The site on the fibrillarin-like rRNA/tRNA 2'-O-methyltransferase of Haloquadratum walsbyi posed a problem of mixed chemistry. Its leucines, valines and prolines offered nonpolar surface to cover, but they lay among charged side chains and exposed backbone groups, which are costly to bury without a polar partner.

Target sequence: MKASSSLPDGVQRRQFDNRSRLTTHGTTVYGEPRDTDGWRLWDAGRSKLGAMFKLDIETGLTGGESILYLGAASGTTVSHVADFAGPTYAIEFAPRPVRDLLEVATTRPNLIPLLCDARQPETYAHVVETDIEYLIQDVATRGQATVALRNRQFLAPDGKLILMIKARSEDVLSDPEDVFDTIISTLREGYIIQTRQRLDRFHDDHLAVVATPNM

Starting minibinder, 93 residues: DIKAGKKLKKGDSIVLVASDGSKPVEITDKVVKALYDHLDDLDDDEADDIVKAHLKGYVKMAKFRGFKVLGSYSSDDDDSPLNFEKIVDEVDS

Predicted complex (target, then binder):
């Protein structure tokens, strides 16, 4: 993996218990270790994006980018994103995870949580700026490709989609590869696929996709 | 464009305008109502906390991007999560 040293500014490899671990700088969120300089461990087992970095999947993130994050849940992954990104609009529909997400945002001025449905972008289009540099999607619903297509309207022409697909959210019975192929086929209606890679070392039956809008 | 000091009626929108000419953000009674409709399975106190925090998100976005508030909308109750001026004060502290 040629780009193993191309971590975003604000993401560092640091020593925890004699092991080199991914970290970001910020307040702790989920009980993870934090060193005395304020660098907190980014746990790939709890974070699909963290897993992507551990697997040296090329994302193109350099730090400071504007982010629309769909499916923020309790804020585990998006807290790390907010530690190195620019404005980070975090969309979550479920009321109870949003409570945790809102607490994460209290110490992160650039993290803007919204209780909204990622399937209905018109409900947050008045808040989210246009020409977002990255759309990061980790939603646990059917129609994941359709959600990404509906939210393409926010992406800059040179922006990127990072899509983390859980096969079982789409179809509990079909072979995961068939599920992924179907999602990718639909996604191509509005995106050019740059990378697809399984995350099974960390997350069973998950696929990471990096894509650009075909605008 | 709504200028500072405009007298607002109940039901008016709050408009956040950036100095860089970005598209204004409008917070309406419909937005607040839609939030409460989504939260109708929760206790009133839980719902109020979430609505207040969601509105704080708008204020955080406004401060981060240099937006100005042109008008305000608030309930009659000073402790209400709908008191946008109090929400702004809390973010500023």
């Amino acid at each position: 993996m040629k780009a193993s040293s191309s971590l975003p500014d604000g993401v560092q490899r640091r020593q925890f218990d004699n092991r080199s671990r991914l970290t970001t700088h910020g307040t702790t969120v989920y009980g993870e270790p934090r060193d005395t300089d304020g660098w907190r461990l980014w746990d790939a087992g709890r974070s699909k994006l963290g897993a992507m970095f551990k697997l040296d999947i090329e994302t193109g993130l350099t730090g400071g980018e504007s982010i629309l994050y769909l499916g923020a849940a309790s804020g585990t992954t998006v807290s790390h994103v907010a530690d190195f990104a620019g404005p980070t609009y975090a969309i979550e529909f479920a009321p109870r995870p949003v409570r945790d997400l809102l607490e994460v945002a209290t110490t992160r001025p650039n993290l803007i949580p919204l209780l909204c449905d990622a399937r209905q972008p018109e409900t947050y289009a008045h808040v989210v700026e246009t020409d977002i540099e990255y759309l990061i999607q980790d939603v646990a619903t059917r129609g994941q490709a359709t959600v990404a297509l509906r939210n393409r309207q926010f992406l800059a022409p040179d922006g990127k989609l990072i899509l983390m697909i859980k096969a079982r959210s789409e179809d509990v019975l079909s072979d995961p590869e068939d599920v992924f192929d179907t999602i990718i086929s639909t996604l191509r209606e509005g995106y050019i696929i740059q990378t697809r890679q399984r995350l099974d070392r960390f997350h069973d039956d998950h696929l990471a996709v990096v894509a650009t809008p075909n605008m | 464009d709504i200028k500072a000091g405009k007298k607002l009626k109940k039901g008016d929108s709050i408009v956040l305008v950036a100095s860089d000419g970005s598209k204004p953000v409008e917070i309406t009674d419909k937005v607040v109502k839609a939030l409460y409709d989504h939260l109708d399975d929760l206790d009133d106190d839980e719902a109020d906390d979430i609505v207040k925090a969601h509105l704080k998100g708008y204020v955080k976005m406004a401060k981060f991007r240099g937006f100005k508030v042109l008008g305000s909308y608030s309930s009659d109750d000073d402790d209400s999560p709908l008191n946008f001026e109090k929400i702004v004060d809390e973010v500023d502290s």

Every structure and binding outcome described here was predicted by computation, not measured.

At the start, binder helix 1 lay against target F93, P95 and L115, while helix 2 ran from target R99 across the strand containing I112 and L114 to E129. Each round altered the best design so far, called the incumbent, and was judged against it. All changes refer to binder residues.

## Round 1: I50L

I50L was computed to be favorable and was carried forward. In helix 2, isoleucine had rested against target P95 and R99, whereas leucine touched only P95. Moving the side-chain branch away from the backbone generally suits a helix, but the contacts did not explain the gain.

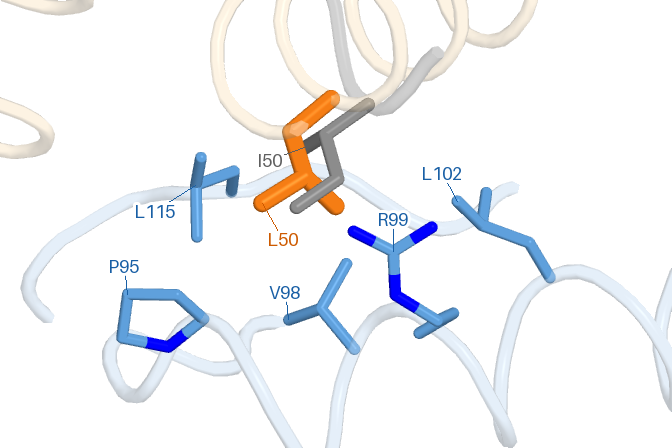
I50L, with the old side chain in gray, the new one in orange, and target P95, V98, R99, L102 and L115 in blue. Dashes in these pictures mark polar contacts in a single prediction; the discussion ignores those that don't recur across predictions.

## Round 2: V25I+G57S

V25I+G57S was expected to help slightly and became the incumbent. Position 25, in strand 2, kept its contact with target H126. In helix 2, glycine had only grazed the target strand, while serine hydrogen-bonded to the backbone of P113. Neither change could be credited separately.

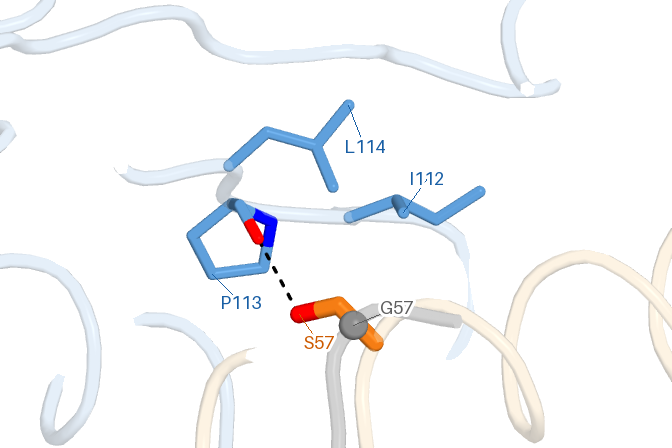
G57S beside target I112, P113 and L114.

## Round 3: A53W+Y58N

A53W+Y58N was computed to be strongly unfavorable and was discarded. In helix 2, A53 had touched target L102, and Y58 had covered L114 and V127 while hydrogen-bonding to H126. The variant could not be placed reliably on the target. Crowding by tryptophan, loss of the tyrosine ring, or both may have been responsible.

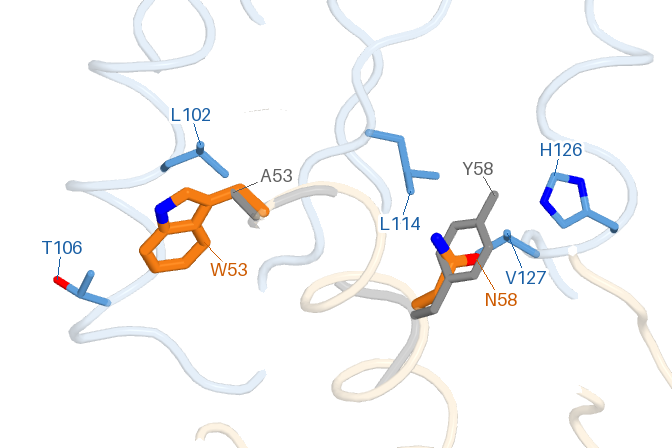
A53W and Y58N with target L102, T106, L114, H126 and V127.

## Round 4: D40E+A53G

D40E+A53G was expected to help, and both changes were kept. Loop position 40 had no stable target contact in either form, and glycine gave up most of alanine's contact with target L102. Elsewhere, binder L35 gained target L115 and binder L50 reached R99. Removing the methyl group may have let the helices settle differently, although its effect was not isolated.

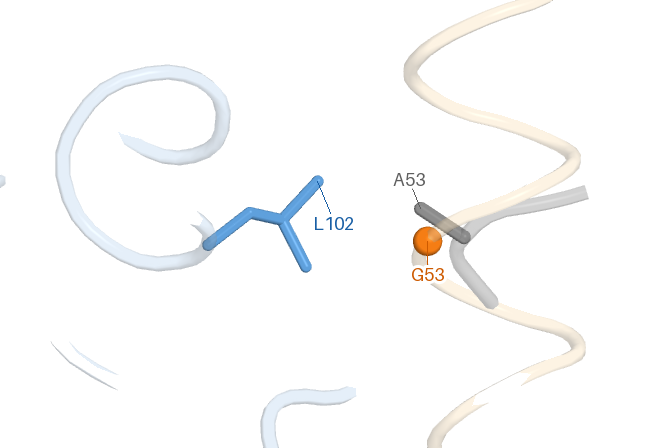
A53G next to target L102.

## Round 5: H38K+L50I

H38K+L50I was computed to be neutral, so the incumbent stood. In helix 1, lysine lost histidine's contacts with target F93 and P95 and moved its backbone hydrogen bond from F93 to L115. Isoleucine at position 50 added target L102. These rearrangements brought no net advantage.

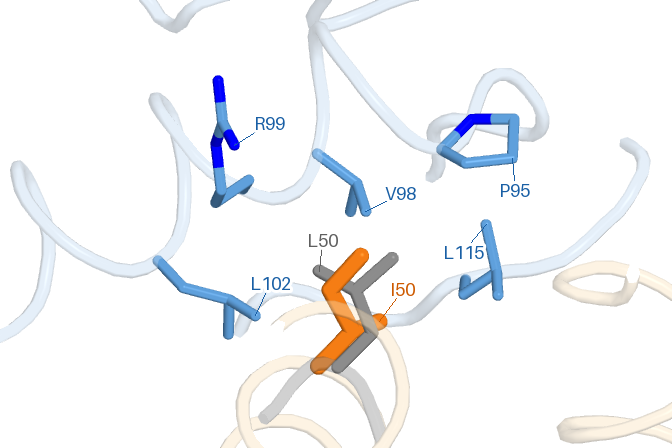
L50I among target P95, V98, R99, L102 and L115.

## Round 6: L70V

L70V was expected to make little difference and was not adopted. Neither side chain at this loop position steadily touched the target. Salt bridges appeared from binder D49 to target R99 and from binder R65 to target E129, without evident benefit.

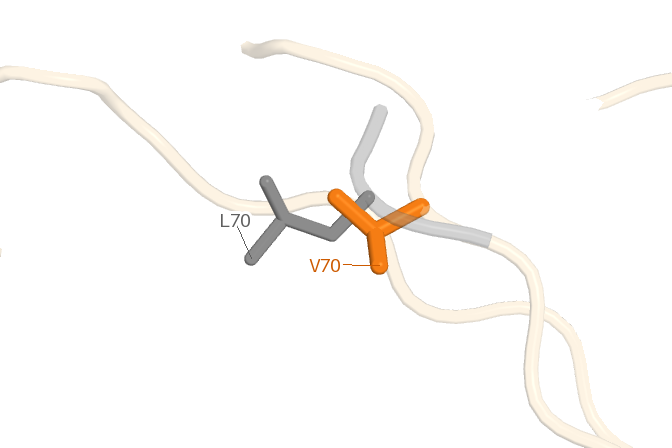
L70V, with no target residue near enough to draw.

## Round 7: M61A+F67L

M61A+F67L was computed to be slightly favorable and gave the new incumbent. In helix 2, methionine had spanned target Y89, I112 and V127, of which alanine retained only I112. Loop position 67 had no steady contact before or after, and binder I25 drew away from target H126. A long side chain thus seemed dispensable at position 61, though the contacts left the improvement unexplained.

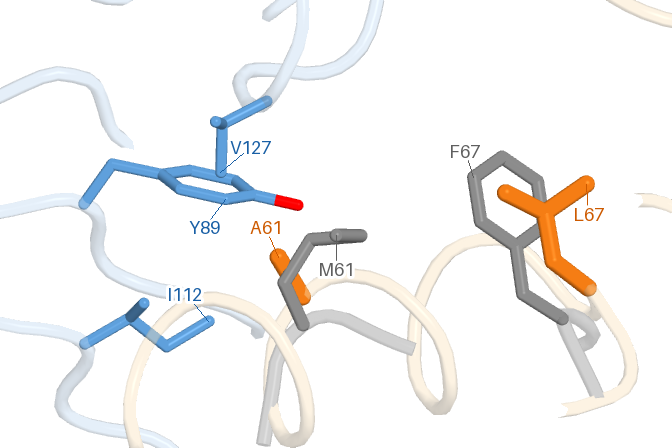
M61A and F67L with target Y89, I112 and V127.

## Round 8: L50I+Y73F

For L50I+Y73F, the computed effect was negligible, and the pair was dropped. Isoleucine added target L102 to leucine's contacts with P95, V98 and R99. The hydroxyl removed at loop position 73 had no regular partner on the target.

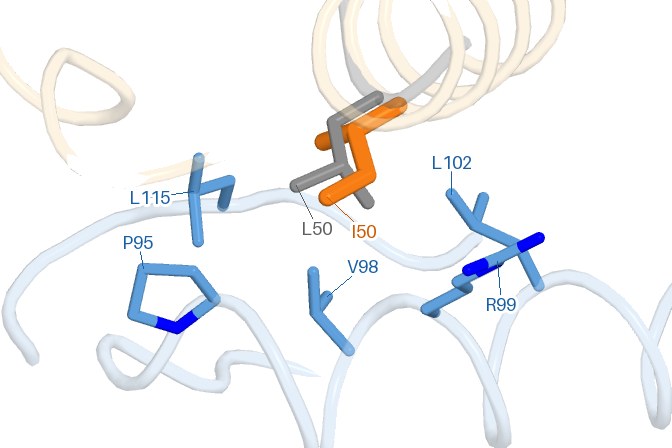
L50I facing target P95, V98, R99, L102 and L115.

## Round 9: L39V+F64S

L39V+F64S was expected neither to help nor to hurt and was set aside. The shorter valine in helix 1 kept target P95 but lost L115. In helix 2, F64 had covered target P87, P109, N110 and I112, whereas serine reached only P87. The ring's broad coverage apparently contributed less than its size suggested.

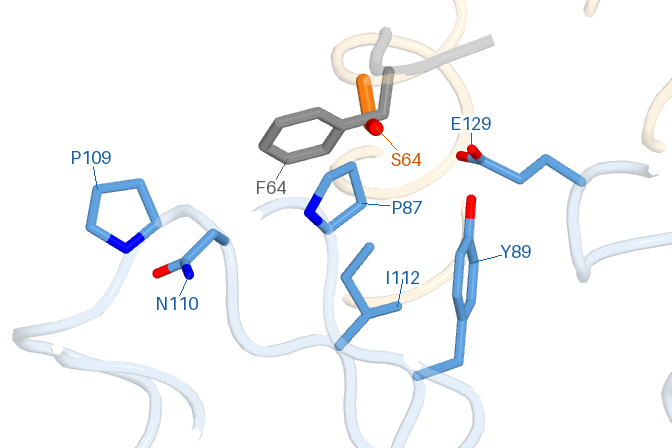
F64S with target P87, Y89, P109, N110, I112 and E129.

## Round 10: H38K

H38K alone was computed to be neutral, and histidine stayed. Lysine lost target P95 but here preserved the packing against F93 and L115 and the hydrogen bond to the F93 backbone. Its aliphatic stem and terminal donor plausibly replaced much of what the imidazole supplied.

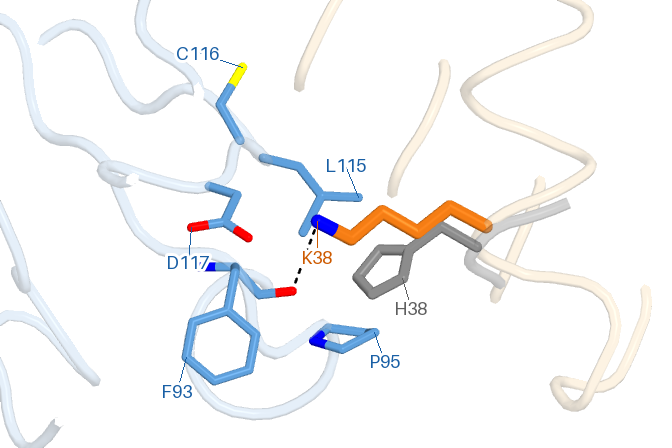
H38K near target F93, P95, L115, C116 and D117.

## Round 11: L50I+S75D

With L50I+S75D, no appreciable effect was expected, and the incumbent remained. Isoleucine again reached target L102 without an overall gain. The new negative charge at loop position 75 found no steady target partner, as had been true of serine.

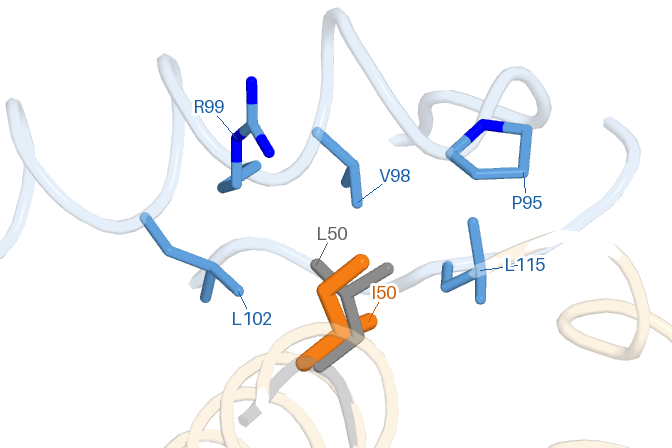
L50I alongside target P95, V98, R99, L102 and L115.

## Round 12: F64S+R65H

F64S+R65H was computed to be neither favorable nor unfavorable and was not kept. Serine traded the ring's packing for a hydrogen bond to target Y89. Its helix 2 neighbor R65 had touched target E129 and bonded to the H126 backbone; histidine instead lay against Y89 and V127 through E129, bonding to Y89 and the backbones of V127 and E129. Losses, including the bond from binder Y58 to target H126, may have offset this network.

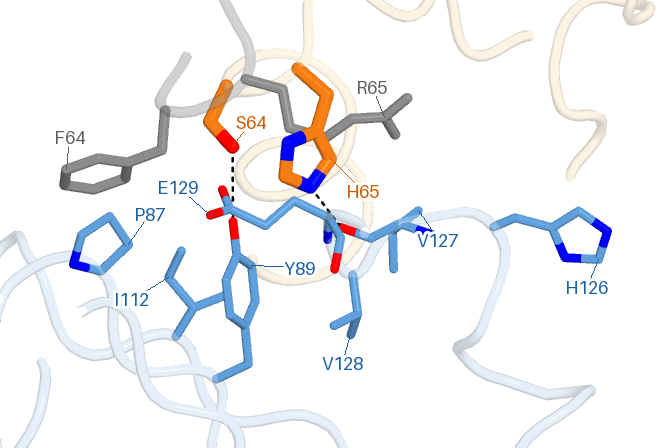
F64S and R65H with target P87, Y89, I112, H126, V127, V128 and E129.

## Round 13: L39E+Y58F

L39E+Y58F was expected to hurt severely and was rejected. Glutamate abandoned leucine's contacts with target P95 and L115, and neighboring binder H38 lost its hold on F93 and L115. Phenylalanine still covered target L114 and V127 and reached C116 and Y124, but lacked the hydroxyl that had bonded to H126. A charge facing nonpolar surface and a missing hydrogen bond were both plausible causes, and the round did not separate them.

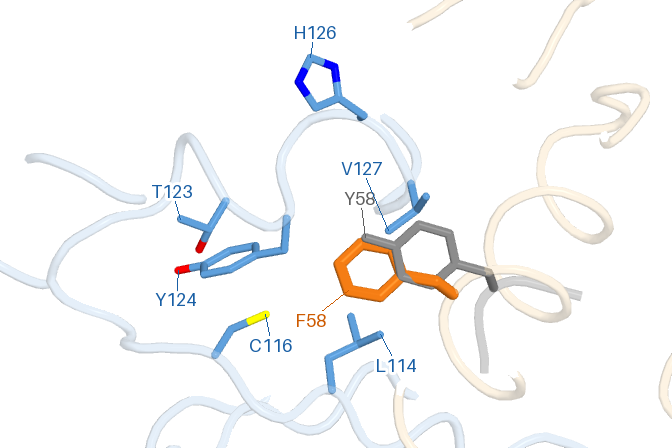
Y58F among target L114, C116, T123, Y124, H126 and V127.

## Round 14: S57M+F64H

S57M+F64H had essentially no computed effect and was passed over. Methionine lost serine's bond to the target P113 backbone but packed against I112 and P113. Histidine kept target P87 and exchanged phenylalanine's other contacts for a hydrogen bond to E129. Both positions appeared to accept quite different chemistry.

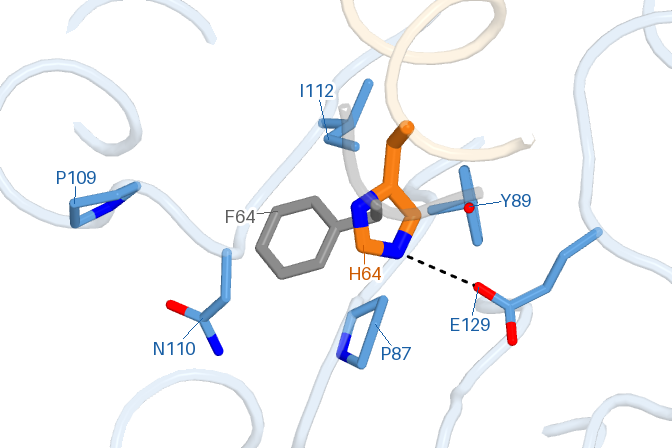
F64H beside target P87, Y89, P109, N110, I112 and E129.

## Round 15: I25V+H38K

I25V+H38K was computed to be unfavorable, leaving the incumbent in place. Valine contacted target H126, which isoleucine had only brushed, while lysine kept F93 and L115 and lost P95. Because H38K alone had been neutral, the decline pointed to I25V or to the combination. The contacts offered no clear reason.

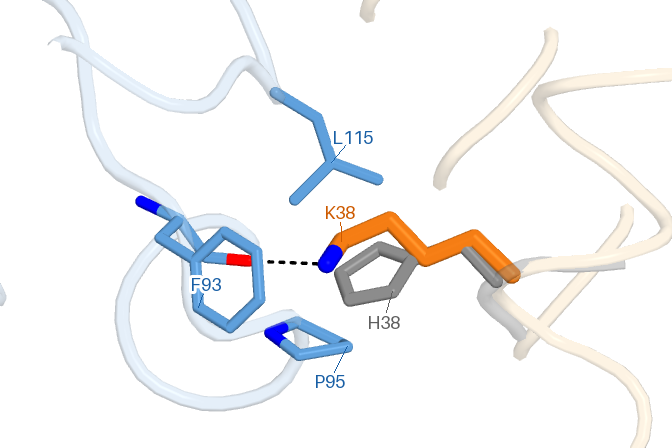
H38K against target F93, P95 and L115.

## Round 16: E46D+S57G

E46D+S57G was expected to leave binding about the same and was not retained. In helix 2, the shorter aspartate preserved the salt bridge to target R99. Glycine gave up the bond to the target P113 backbone and most contact with I112 and L114, suggesting that serine's interactions were not essential.

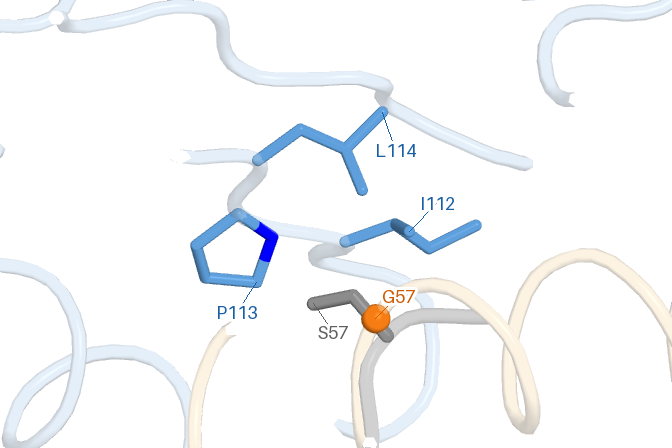
S57G next to target I112, P113 and L114.

## Round 17: L50I

On its own, L50I was computed to be neutral, and leucine was kept. Isoleucine touched target L102 as well as P95, V98 and R99. Reversing the change of round 1 therefore carried no clear cost, perhaps because leucine's advantage depended on surroundings that had since altered, such as binder position 53.

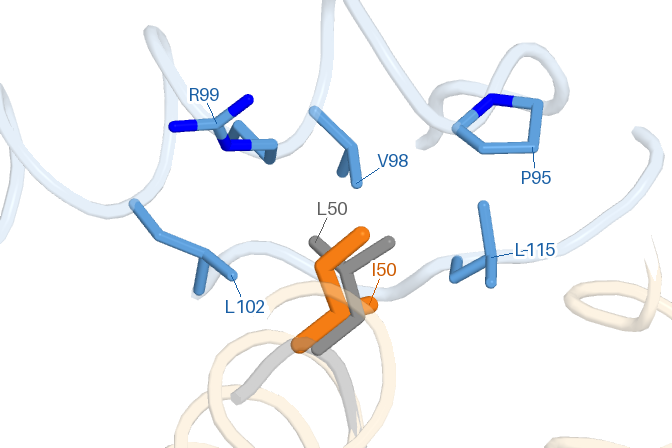
L50I with target P95, V98, R99, L102 and L115.

## Round 18: H38K+F64Y

From H38K+F64Y, neither gain nor loss was expected, and neither change was adopted. Lysine left target F93 and P95 and bonded to the L115 backbone, as in round 5. Tyrosine held target P87 and N110 but lost P109 and I112, and its hydroxyl formed no hydrogen bond to the target.

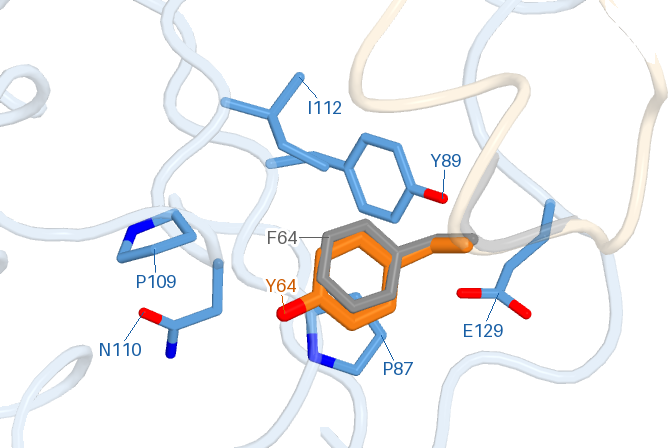
F64Y near target P87, Y89, P109, N110, I112 and E129.

## Round 19: F64H+R65L

F64H+R65L was computed to be on a par with the incumbent, which was retained. Histidine preserved most of phenylalanine's packing and bonded to the target P109 backbone. Leucine still touched target E129 but could not reproduce arginine's bond to the H126 backbone. New bonds from binder K23 to the backbones of target A125 and V128 may have compensated.

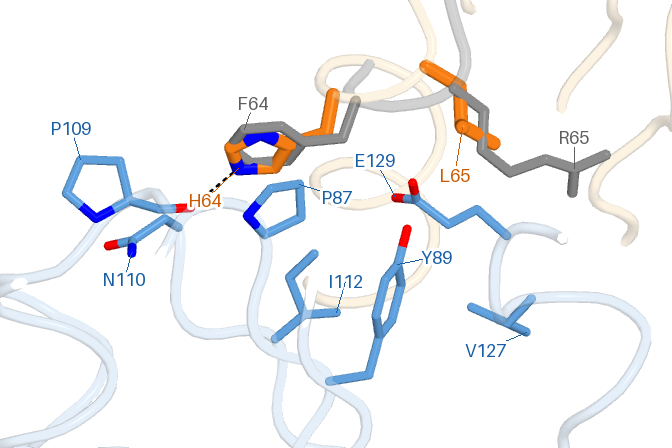
F64H and R65L with target P87, Y89, P109, N110, I112, V127 and E129.

## The resulting design

The best design was the incumbent from round 7, carrying V25I+D40E+I50L+A53G+G57S+M61A+F67L. It was computed to be far more favorable than the start, with moderate confidence in its predicted interface.

Final sequence: DIKAGKKLKKGDSIVLVASDGSKPIEITDKVVKALYDHLEDLDDDEADDLVKGHLKSYVKAAKFRGLKVLGSYSSDDDDSPLNFEKIVDEVDS

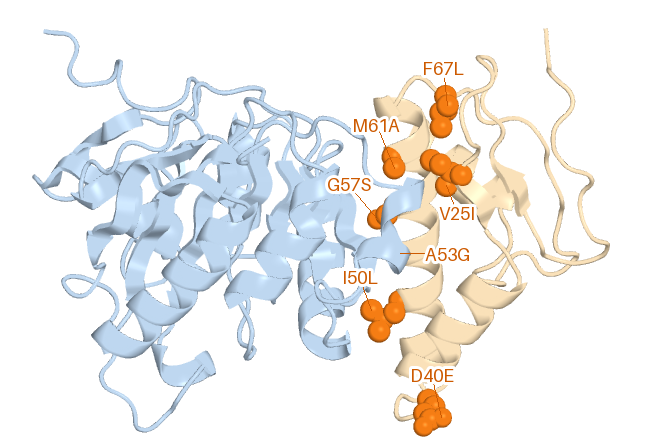
The whole final complex, with the target in pale blue, the binder in pale orange and side chains that differ from the start as orange spheres.

## What the predictions favored

The predictions favored two helices covering the target's nonpolar surface while supplying hydrogen bonds to its backbone. In helix 1, L35 and L39 covered target L115, with L39 also reaching P95, and H38 combined packing with a bond to the F93 backbone. Lysine was usually an even substitute at position 38. In helix 2, an acidic residue at position 46 paired with target R99, and leucine or, in the later designs, isoleucine at position 50 covered P95 and V98. Binder Y58 laid its ring on target L114 and V127 and bonded to H126. Binder H54 and K60 also bonded to the target backbone but were never varied.

Small residues along helix 2, namely G53, S57 and A61, featured in the favored designs, as did I25 in strand 2, although each arrived with another change. Positions 57, 64 and 65 tolerated varied side chains, and extra contacts alone were a poor guide to improvement. The combinations to avoid most were a bulky residue at position 53 with loss of the ring at 58, and a negative charge at position 39 with loss of the hydroxyl at 58. The cautious reading of the predictions was to keep position 53 small, position 39 nonpolar and position 58 a tyrosine.